The target is a putative pre-16S rRNA nuclease from Actinomycetota.

Target sequence: MKSQGRVLGVDLGERRIGLALSDPTRILATPLSIIERADNRDADHAAILSIAREHDVNEIVVGWPRSLSGQDGPAARSVREETESLKAAAGGNMVIEMHDERFSTAIADDRLRAAKSKRKKSDDAAAAVFLQAYLDGAS

Starting minibinder: SLAEMKRRIAEGLLKIFMVLMEKLANGEASDEEIALMNILQPILIAYYEEEERKEEIRAETGIDPDQ

Co-folded model of the target and the binder:
């Protein structure tokens, strides 16, 4: 019932925006694509909304990089501000929510893993990770 | 039943896919792990898209497409 329609996961990075997409039943999240940031956010947000419409997306979920302490740093505040701008661009035609990224991955393991990584990260895979957590929690 | 067996396999593959996806997101996936992700992704997409189609049939007709 509430599982009708795809969810688009959005990771608002500084240089790139990672996108992930759910299946229509909202069980599986997969990486979709990466948007290279344009000169201004209006162009970025138009691209996000265009992709959402193309895939018949009913809901957009934006990753929210909150700190372990619950105190929001500059990144978390920046994402919240940009999400409000994205909502304004959508004009109320799209459900847009933020999702706290802290809970689905062991936080200590993630920090150790990130500190040791020597390979290029995949921004759309990162978006898929938090989208999958969102889908699992929303059941 | 065949449907139950497919469901159990898909759930197992989904768990593996999620682990691989986390490794890829963190830059920790090996070439073999990336290749495995590329194999698993279309299989899982196809399975869950078919499950959505079956649910639509049940909702519209009352008929169980697994029978």
């Amino acid at each position: 019932m509430k599982s009708q329609g795809r969810v688009l996961g959005v990771d608002l990075g500084e240089r790139r925006i990672g996108l992930a997409l759910s299946d229509p039943t909202r069980i599986l999240a997969t990486p979709l694509s990466i948007i290279e940031r344009a000169d201004n956010r209006d162009a970025d947000h138009a691209a996000i909304l265009s992709i959402a419409r193309e895939h018949d997306v009913n809901e957009i979920v934006v990753g929210w990089p909150r700190s372990l302490s619950g105190q929001d740093g500059p990144a978390a505040r920046s994402v919240r501000e940009e999400t409000e701008s994205l909502k304004a661009a959508a004009g109320g035609n799209m459900v847009i929510e933020m999702h706290d990224e802290r809970f689905s991955t062991a936080i200590a393991d993630d920090r150790l893993r990130a500190a040791k990584s020597k390979r290029k990260k995949s921004d759309d895979a990162a978006a898929a990770v938090f989208l999958q957590a969102y889908l699992d929690g929303a059941s | 039943s065949l449907a139950e067996m497919k469901r159990r396999i898909a759930e197992g593959l989904l768990k593996i896919f999620m682990v691989l996806m986390e490794k890829l997101a963190n830059g920790e996936a090996s070439d073999e792990e990336i290749a495995l992700m590329n194999i698993l992704q279309p299989i899982l997409i196809a399975y869950y898209e078919e499950e959505e189609r079956k649910e639509e049939i049940r909702a519209e007709t009352g008929i169980d497409p697994d029978q």

All structures and binding effects described here are computed predictions, and none has been measured in an experiment.

The first variant, L24F/E52V, enlarges a leucine in the binder's first helix and removes a charge from its second. Neither old residue has assignable contacts, because the starting design cannot be placed reliably on the target. Predicted affinity decreases. The variant's placement is also uncertain, so contacts cannot explain the loss, and the start remains the working design.

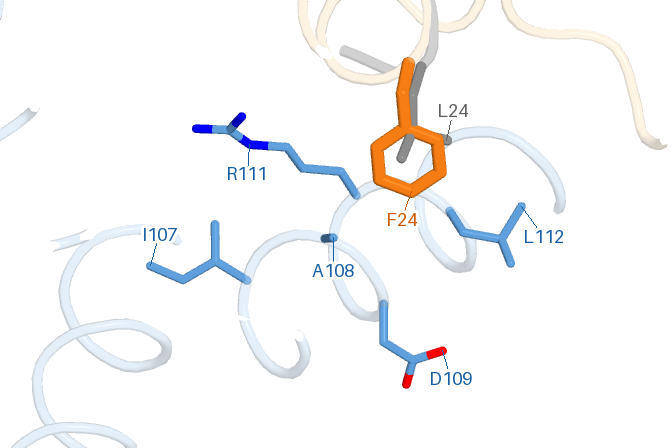
L24F, with the old binder overlaid on the new pose, shows the old side chain in gray, the new one in orange, and target residues including Ile107, Arg111 and Leu112 in blue. These views use one predicted model apiece and draw its polar contacts as dashes; a bond that most other predictions lack is treated as absent in the text.

F17R puts arginine in place of Phe17 in helix 1, whose partners are likewise undefined. This variant ranks lower and is dropped. It has no dependable binding mode either, so any cost from replacing a hydrophobic ring with a charge is conjecture.

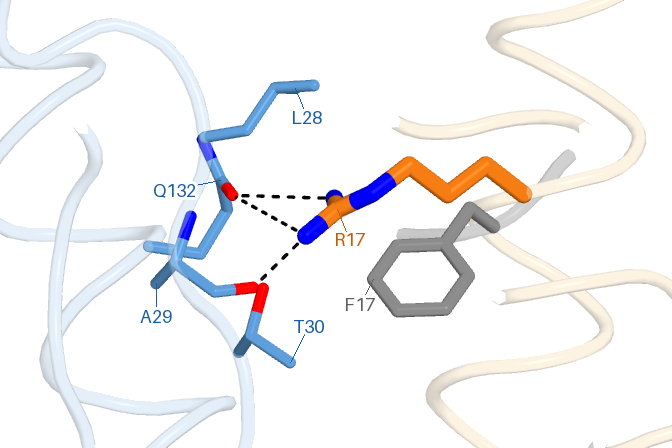
F17R is shown with target residues Leu28, Ala29, Thr30 and Gln132.

E22F/E55Q replaces a glutamate in each helix, again with no known prior contacts. Predicted affinity increases, and both substitutions enter the working design. The binder now takes a defined position, with its Phe22 against the target's Ala106, Asp109, Arg113 and Val129, while its Gln55 grazes target Met1, Ser3 and Thr25. The ring may supply a nonpolar anchor where an acid was poorly suited, although neither substitution is tested alone.

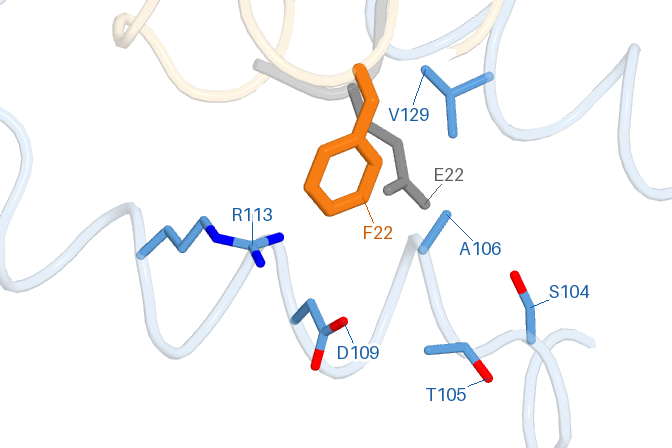
E22F appears among target residues including Ala106, Asp109, Arg113 and Val129.

A29L enlarges Ala29, in the loop between the binder's helices, whose backbone hydrogen-bonds to target Arg119. The substitution is predicted to be severely damaging and is not kept. The binder loses its defined position, perhaps because the loop cannot accommodate leucine while holding the shape that presents its backbone to the target.

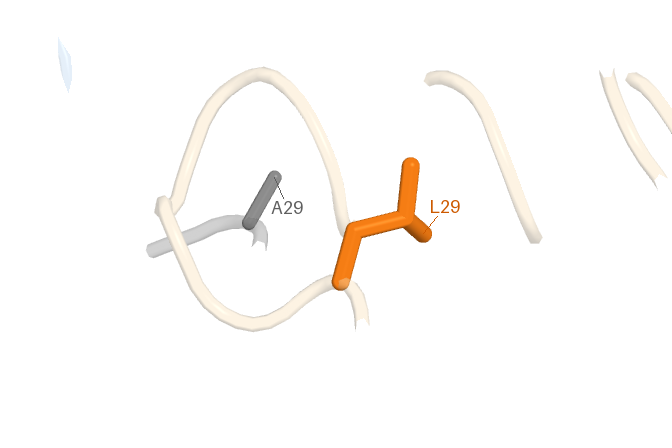
A29L is shown in close-up, with no target residue near enough to draw.

E49P places proline in helix 2, where Glu49 forms a salt bridge with target Arg6. The variant is predicted to bind far worse, leaving the working design unchanged. No reliable complex emerges. Proline both removes the charge and interrupts helical hydrogen bonding, and either effect could be responsible.

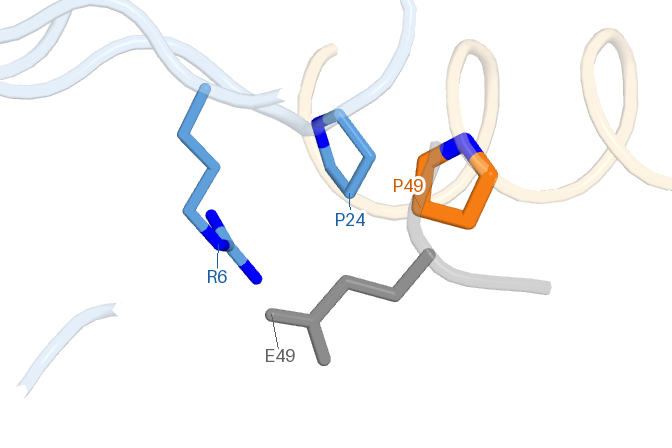
E49P is drawn beside the target's Arg6 and Pro24.

E28P/E52K alters two binder glutamates: Glu28 in the loop, which lies against target Arg113 and pairs with its charge, and Glu52 in helix 2, which rests on target Pro24 and Thr25. Predicted affinity decreases sharply, and both substitutions are discarded. The variant cannot be positioned with confidence. A lost salt bridge, a stiffened loop and the reversed charge at position 52 are all possible causes.

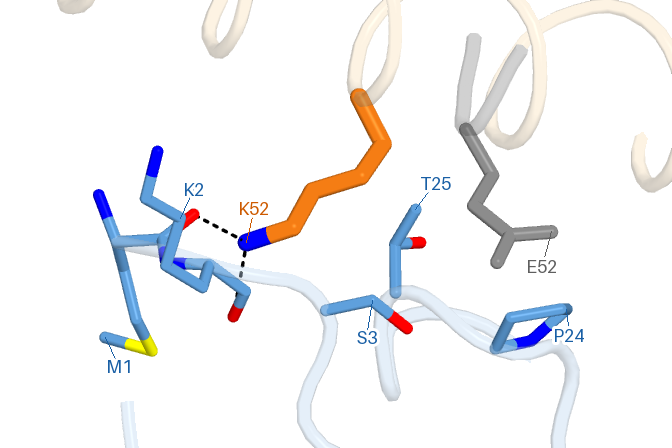
E52K is shown with target Met1, Lys2, Ser3, Pro24 and Thr25.

L14K puts a positive charge in helix 1, where Leu14 only skims the target's Ile27, Leu28 and Gln132. It is predicted to be advantageous and is carried forward. The binder's Lys14 hydrogen-bonds to the backbone of target Ile27, lies along Leu28 and forms a salt bridge with Asp136. Lysine probably suits this spot because its stem offers nonpolar contact while its amine reaches polar partners that leucine cannot use.

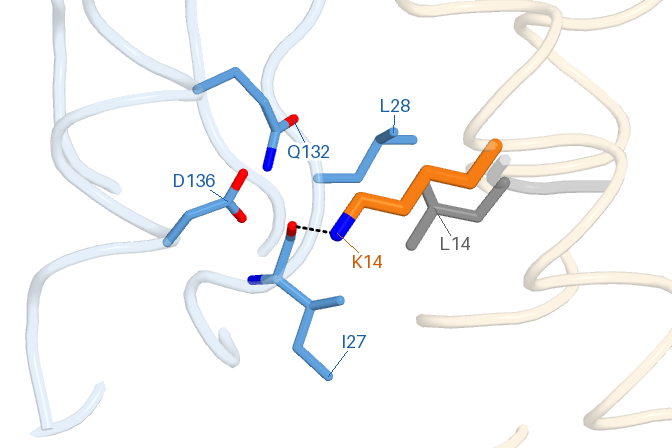
L14K is pictured with target Ile27, Leu28, Gln132 and Asp136.

M21V shortens Met21 of helix 1, which sits against target Ala128 and Val129. The variant ranks higher and becomes the working design. Its Val21 meets target Pro31 and Ala125 instead, while binder Met37 loses its contact with that proline. A compact hydrophobic side chain may let helix 1 seat more comfortably, outweighing the lost contact.

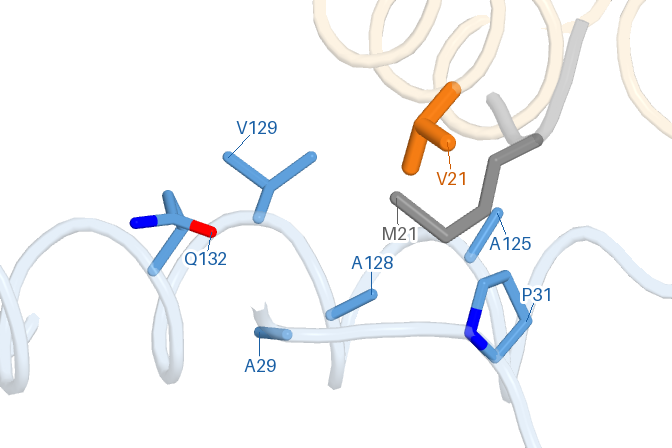
M21V is surrounded by target residues including Pro31, Ala125, Ala128 and Val129.

A25I/Q41L changes both helices. Binder Ala25 nestles against target Ala125 and Ala126, while binder Gln41 contacts target Thr30 and hydrogen-bonds to the backbone of Pro31. The pair is predicted to be highly damaging and is set aside. The binding mode becomes uncertain. Isoleucine may crowd a close approach between helices, and leucine cannot make glutamine's hydrogen bond, but the two effects are not separated.

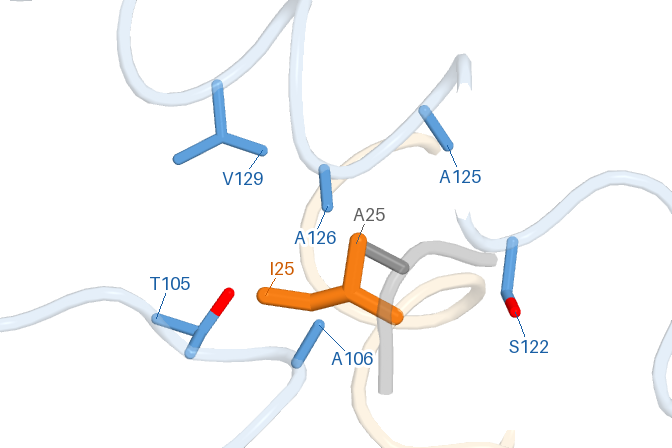
A25I, with the variant overlaid on the earlier design's pose, is shown near target Ser122, Ala125, Ala126 and Val129.

E49D/E52G trims two residues of helix 2: Glu49, the salt-bridge partner of target Arg6, and Glu52, which here touches target Ser3, Pro24 and Thr25. This variant is predicted to bind better, so the working design takes both substitutions. Binder Asp49 keeps the salt bridge, while Gly52 only brushes the target's Pro24 and Thr25. The shorter acid may pair more favorably, or removing Glu52 may relieve crowding or excess charge; neither can be credited individually.

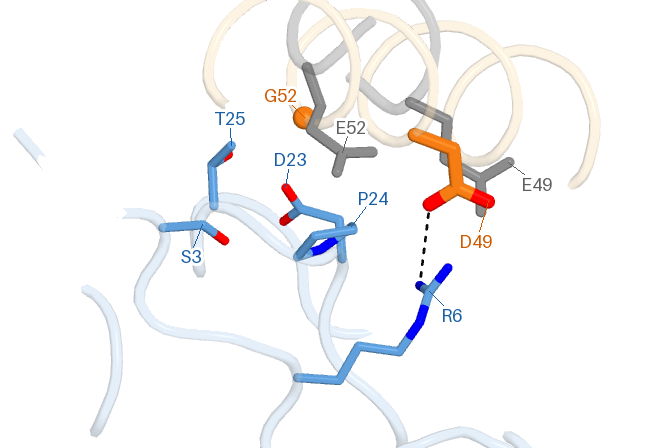
E49D and E52G appear with target Ser3, Arg6, Asp23, Pro24 and Thr25.

F22I swaps an aromatic ring for a branched side chain in helix 1, where Phe22 now leans on target Val129 alone. The substitution is predicted to be tolerated, with essentially no change in rank, and phenylalanine stays. The isoleucine reaches the same valine, suggesting that hydrophobic contact matters more here than aromaticity.

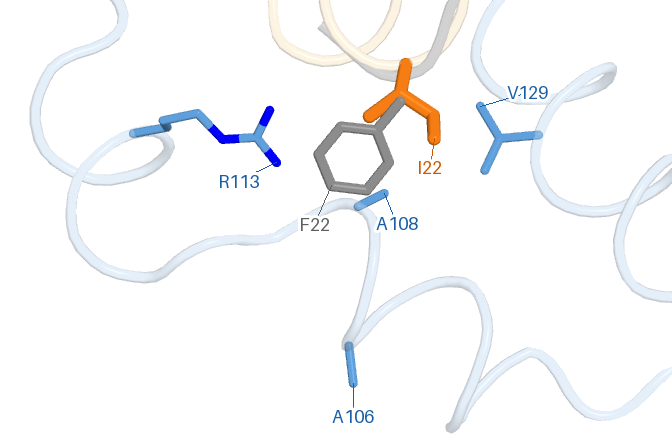
F22I is drawn with target Ala106, Ala108, Arg113 and Val129.

Y48N replaces Tyr48 of helix 2, which covers the target's Asp23, Ile27 and Leu28. Predicted affinity decreases, and tyrosine is retained. The asparagine reaches only Asp23. Elsewhere, binder Leu44 gains contact with target Leu28, but binder Lys14 and Ala59 lose their packing against target Ile27 and Met1, respectively. A small polar side chain seems unable to stand in for the ring on this hydrophobic patch.

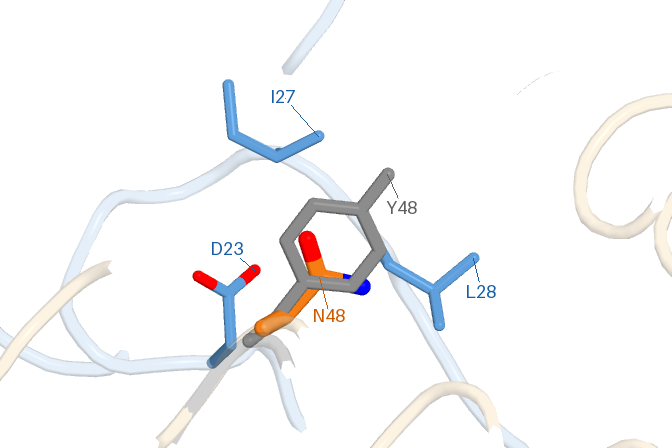
Y48N is shown facing target Asp23, Ile27 and Leu28.

Q41F/A59K makes two substitutions in helix 2. Gln41 touches target Thr30 and bonds to the Pro31 backbone, and binder Ala59 rests against target Met1 and Lys2. The variant ranks far lower and is not adopted. Its Phe41 still meets Thr30 but lacks the hydrogen bond, and its Lys59 finds no lasting partner. Both variants that replace Gln41 fare badly, which points to that bond, although each carries a second substitution that could be responsible.

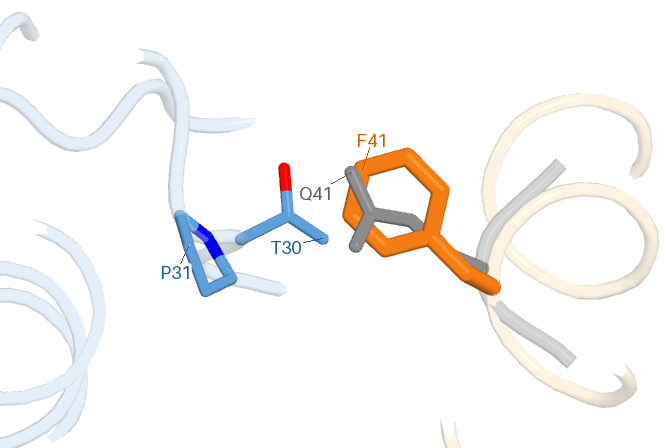
Q41F is pictured next to target Thr30 and Pro31.

S30A/Y48F removes a hydroxyl from each of two binder residues: Ser30 in the loop, in marginal contact with target Arg119, and Tyr48, lying over target Asp23, Ile27 and Leu28. Predicted affinity is about the same, and the working design stands. Both new residues keep their predecessors' contacts. Taken with Y48N, this suggests that position 48 relies on its ring and can spare the hydroxyl.

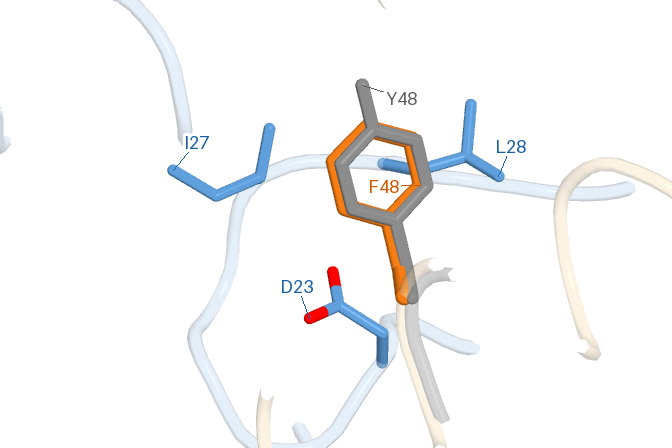
Y48F appears alongside target Asp23, Ile27 and Leu28.

N26Y introduces a ring at the end of helix 1, where Asn26 makes only glancing contact with target Ile107 and Lys121. The variant ranks about level with the working design and is not carried forward. The tyrosine settles against target Ala108 and Leu112, and the contacts do not explain why this added packing brings no predicted gain.

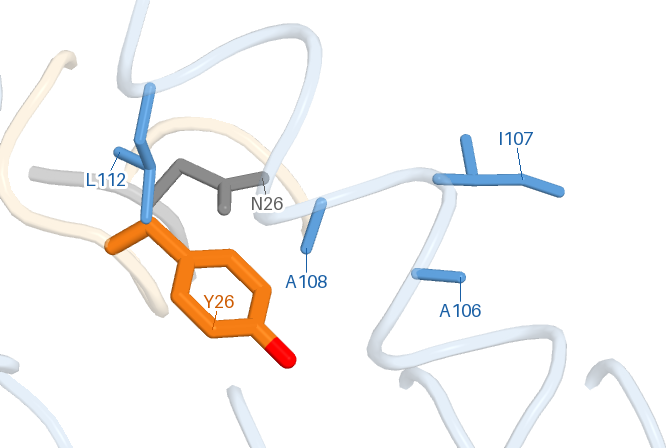
N26Y is shown with target Ala106, Ile107, Ala108 and Leu112.

V21R puts a long, charged side chain in helix 1, where Val21 fits against target Pro31 and Ala125. It is predicted to bind much worse, so valine remains. The arginine hydrogen-bonds to the target's Ala29 backbone and Gln132 and lies against Ala128 and Gln132, while binder Leu44 picks up target Leu28. These new contacts do not account for the result. Fitting bulk and charge into a largely nonpolar site probably costs more than they return, consistent with valine also outranking methionine.

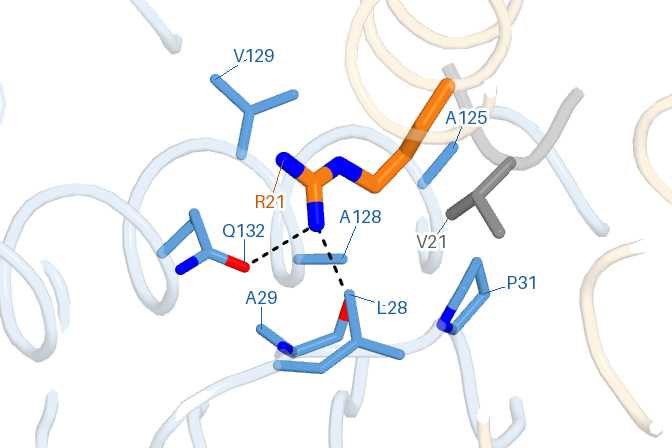
V21R is drawn among target residues including Ala29, Pro31, Ala125, Ala128 and Gln132.

The best design overall carries L14K/M21V/E22F/E49D/E52G/E55Q. It ranks far higher than the start and has a confidently predicted interface.

Final sequence: SLAEMKRRIAEGLKKIFMVLVFKLANGEASDEEIALMNILQPILIAYYDEEGRKQEIRAETGIDPDQ

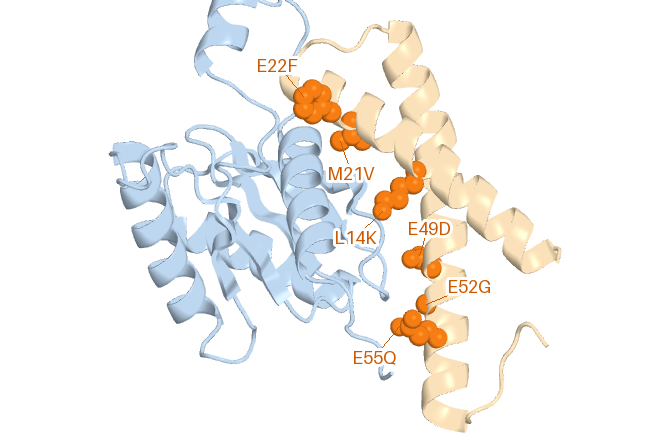
The whole final complex shows the target in pale blue and the binder in pale orange, with side chains that differ from the start as orange spheres.

The predictions favor a binder whose first helix offers a mostly nonpolar face of well-matched size. That means compact valine at position 21 against target Pro31 and Ala125, phenylalanine or isoleucine at 22 against target Val129, and probably a small residue at 25. Binder Phe17 covers target Leu28 and Thr30 in the final model, with Met18 and Leu24 extending the binder's contact surface. At position 14, lysine is preferred to leucine; its hydrogen bond to the target's Ile27 backbone persists in the final complex, although its salt bridge does not. The binder's loop uses the backbones of Gly27 and Ala29 to reach target Ser117 and Arg119.

On the second helix, the predictions favor an aromatic ring at 48 over target Ile27 and Leu28 and, less certainly, an acid at 49 facing target Arg6 and glutamine at 41 for the target's Pro31 backbone. Small residues at 52 and 59 have support only from paired substitutions. The models argue against arginine at 17 or 21, leucine's bulk at 29, a small polar residue at 48, and proline at 49 or possibly 28.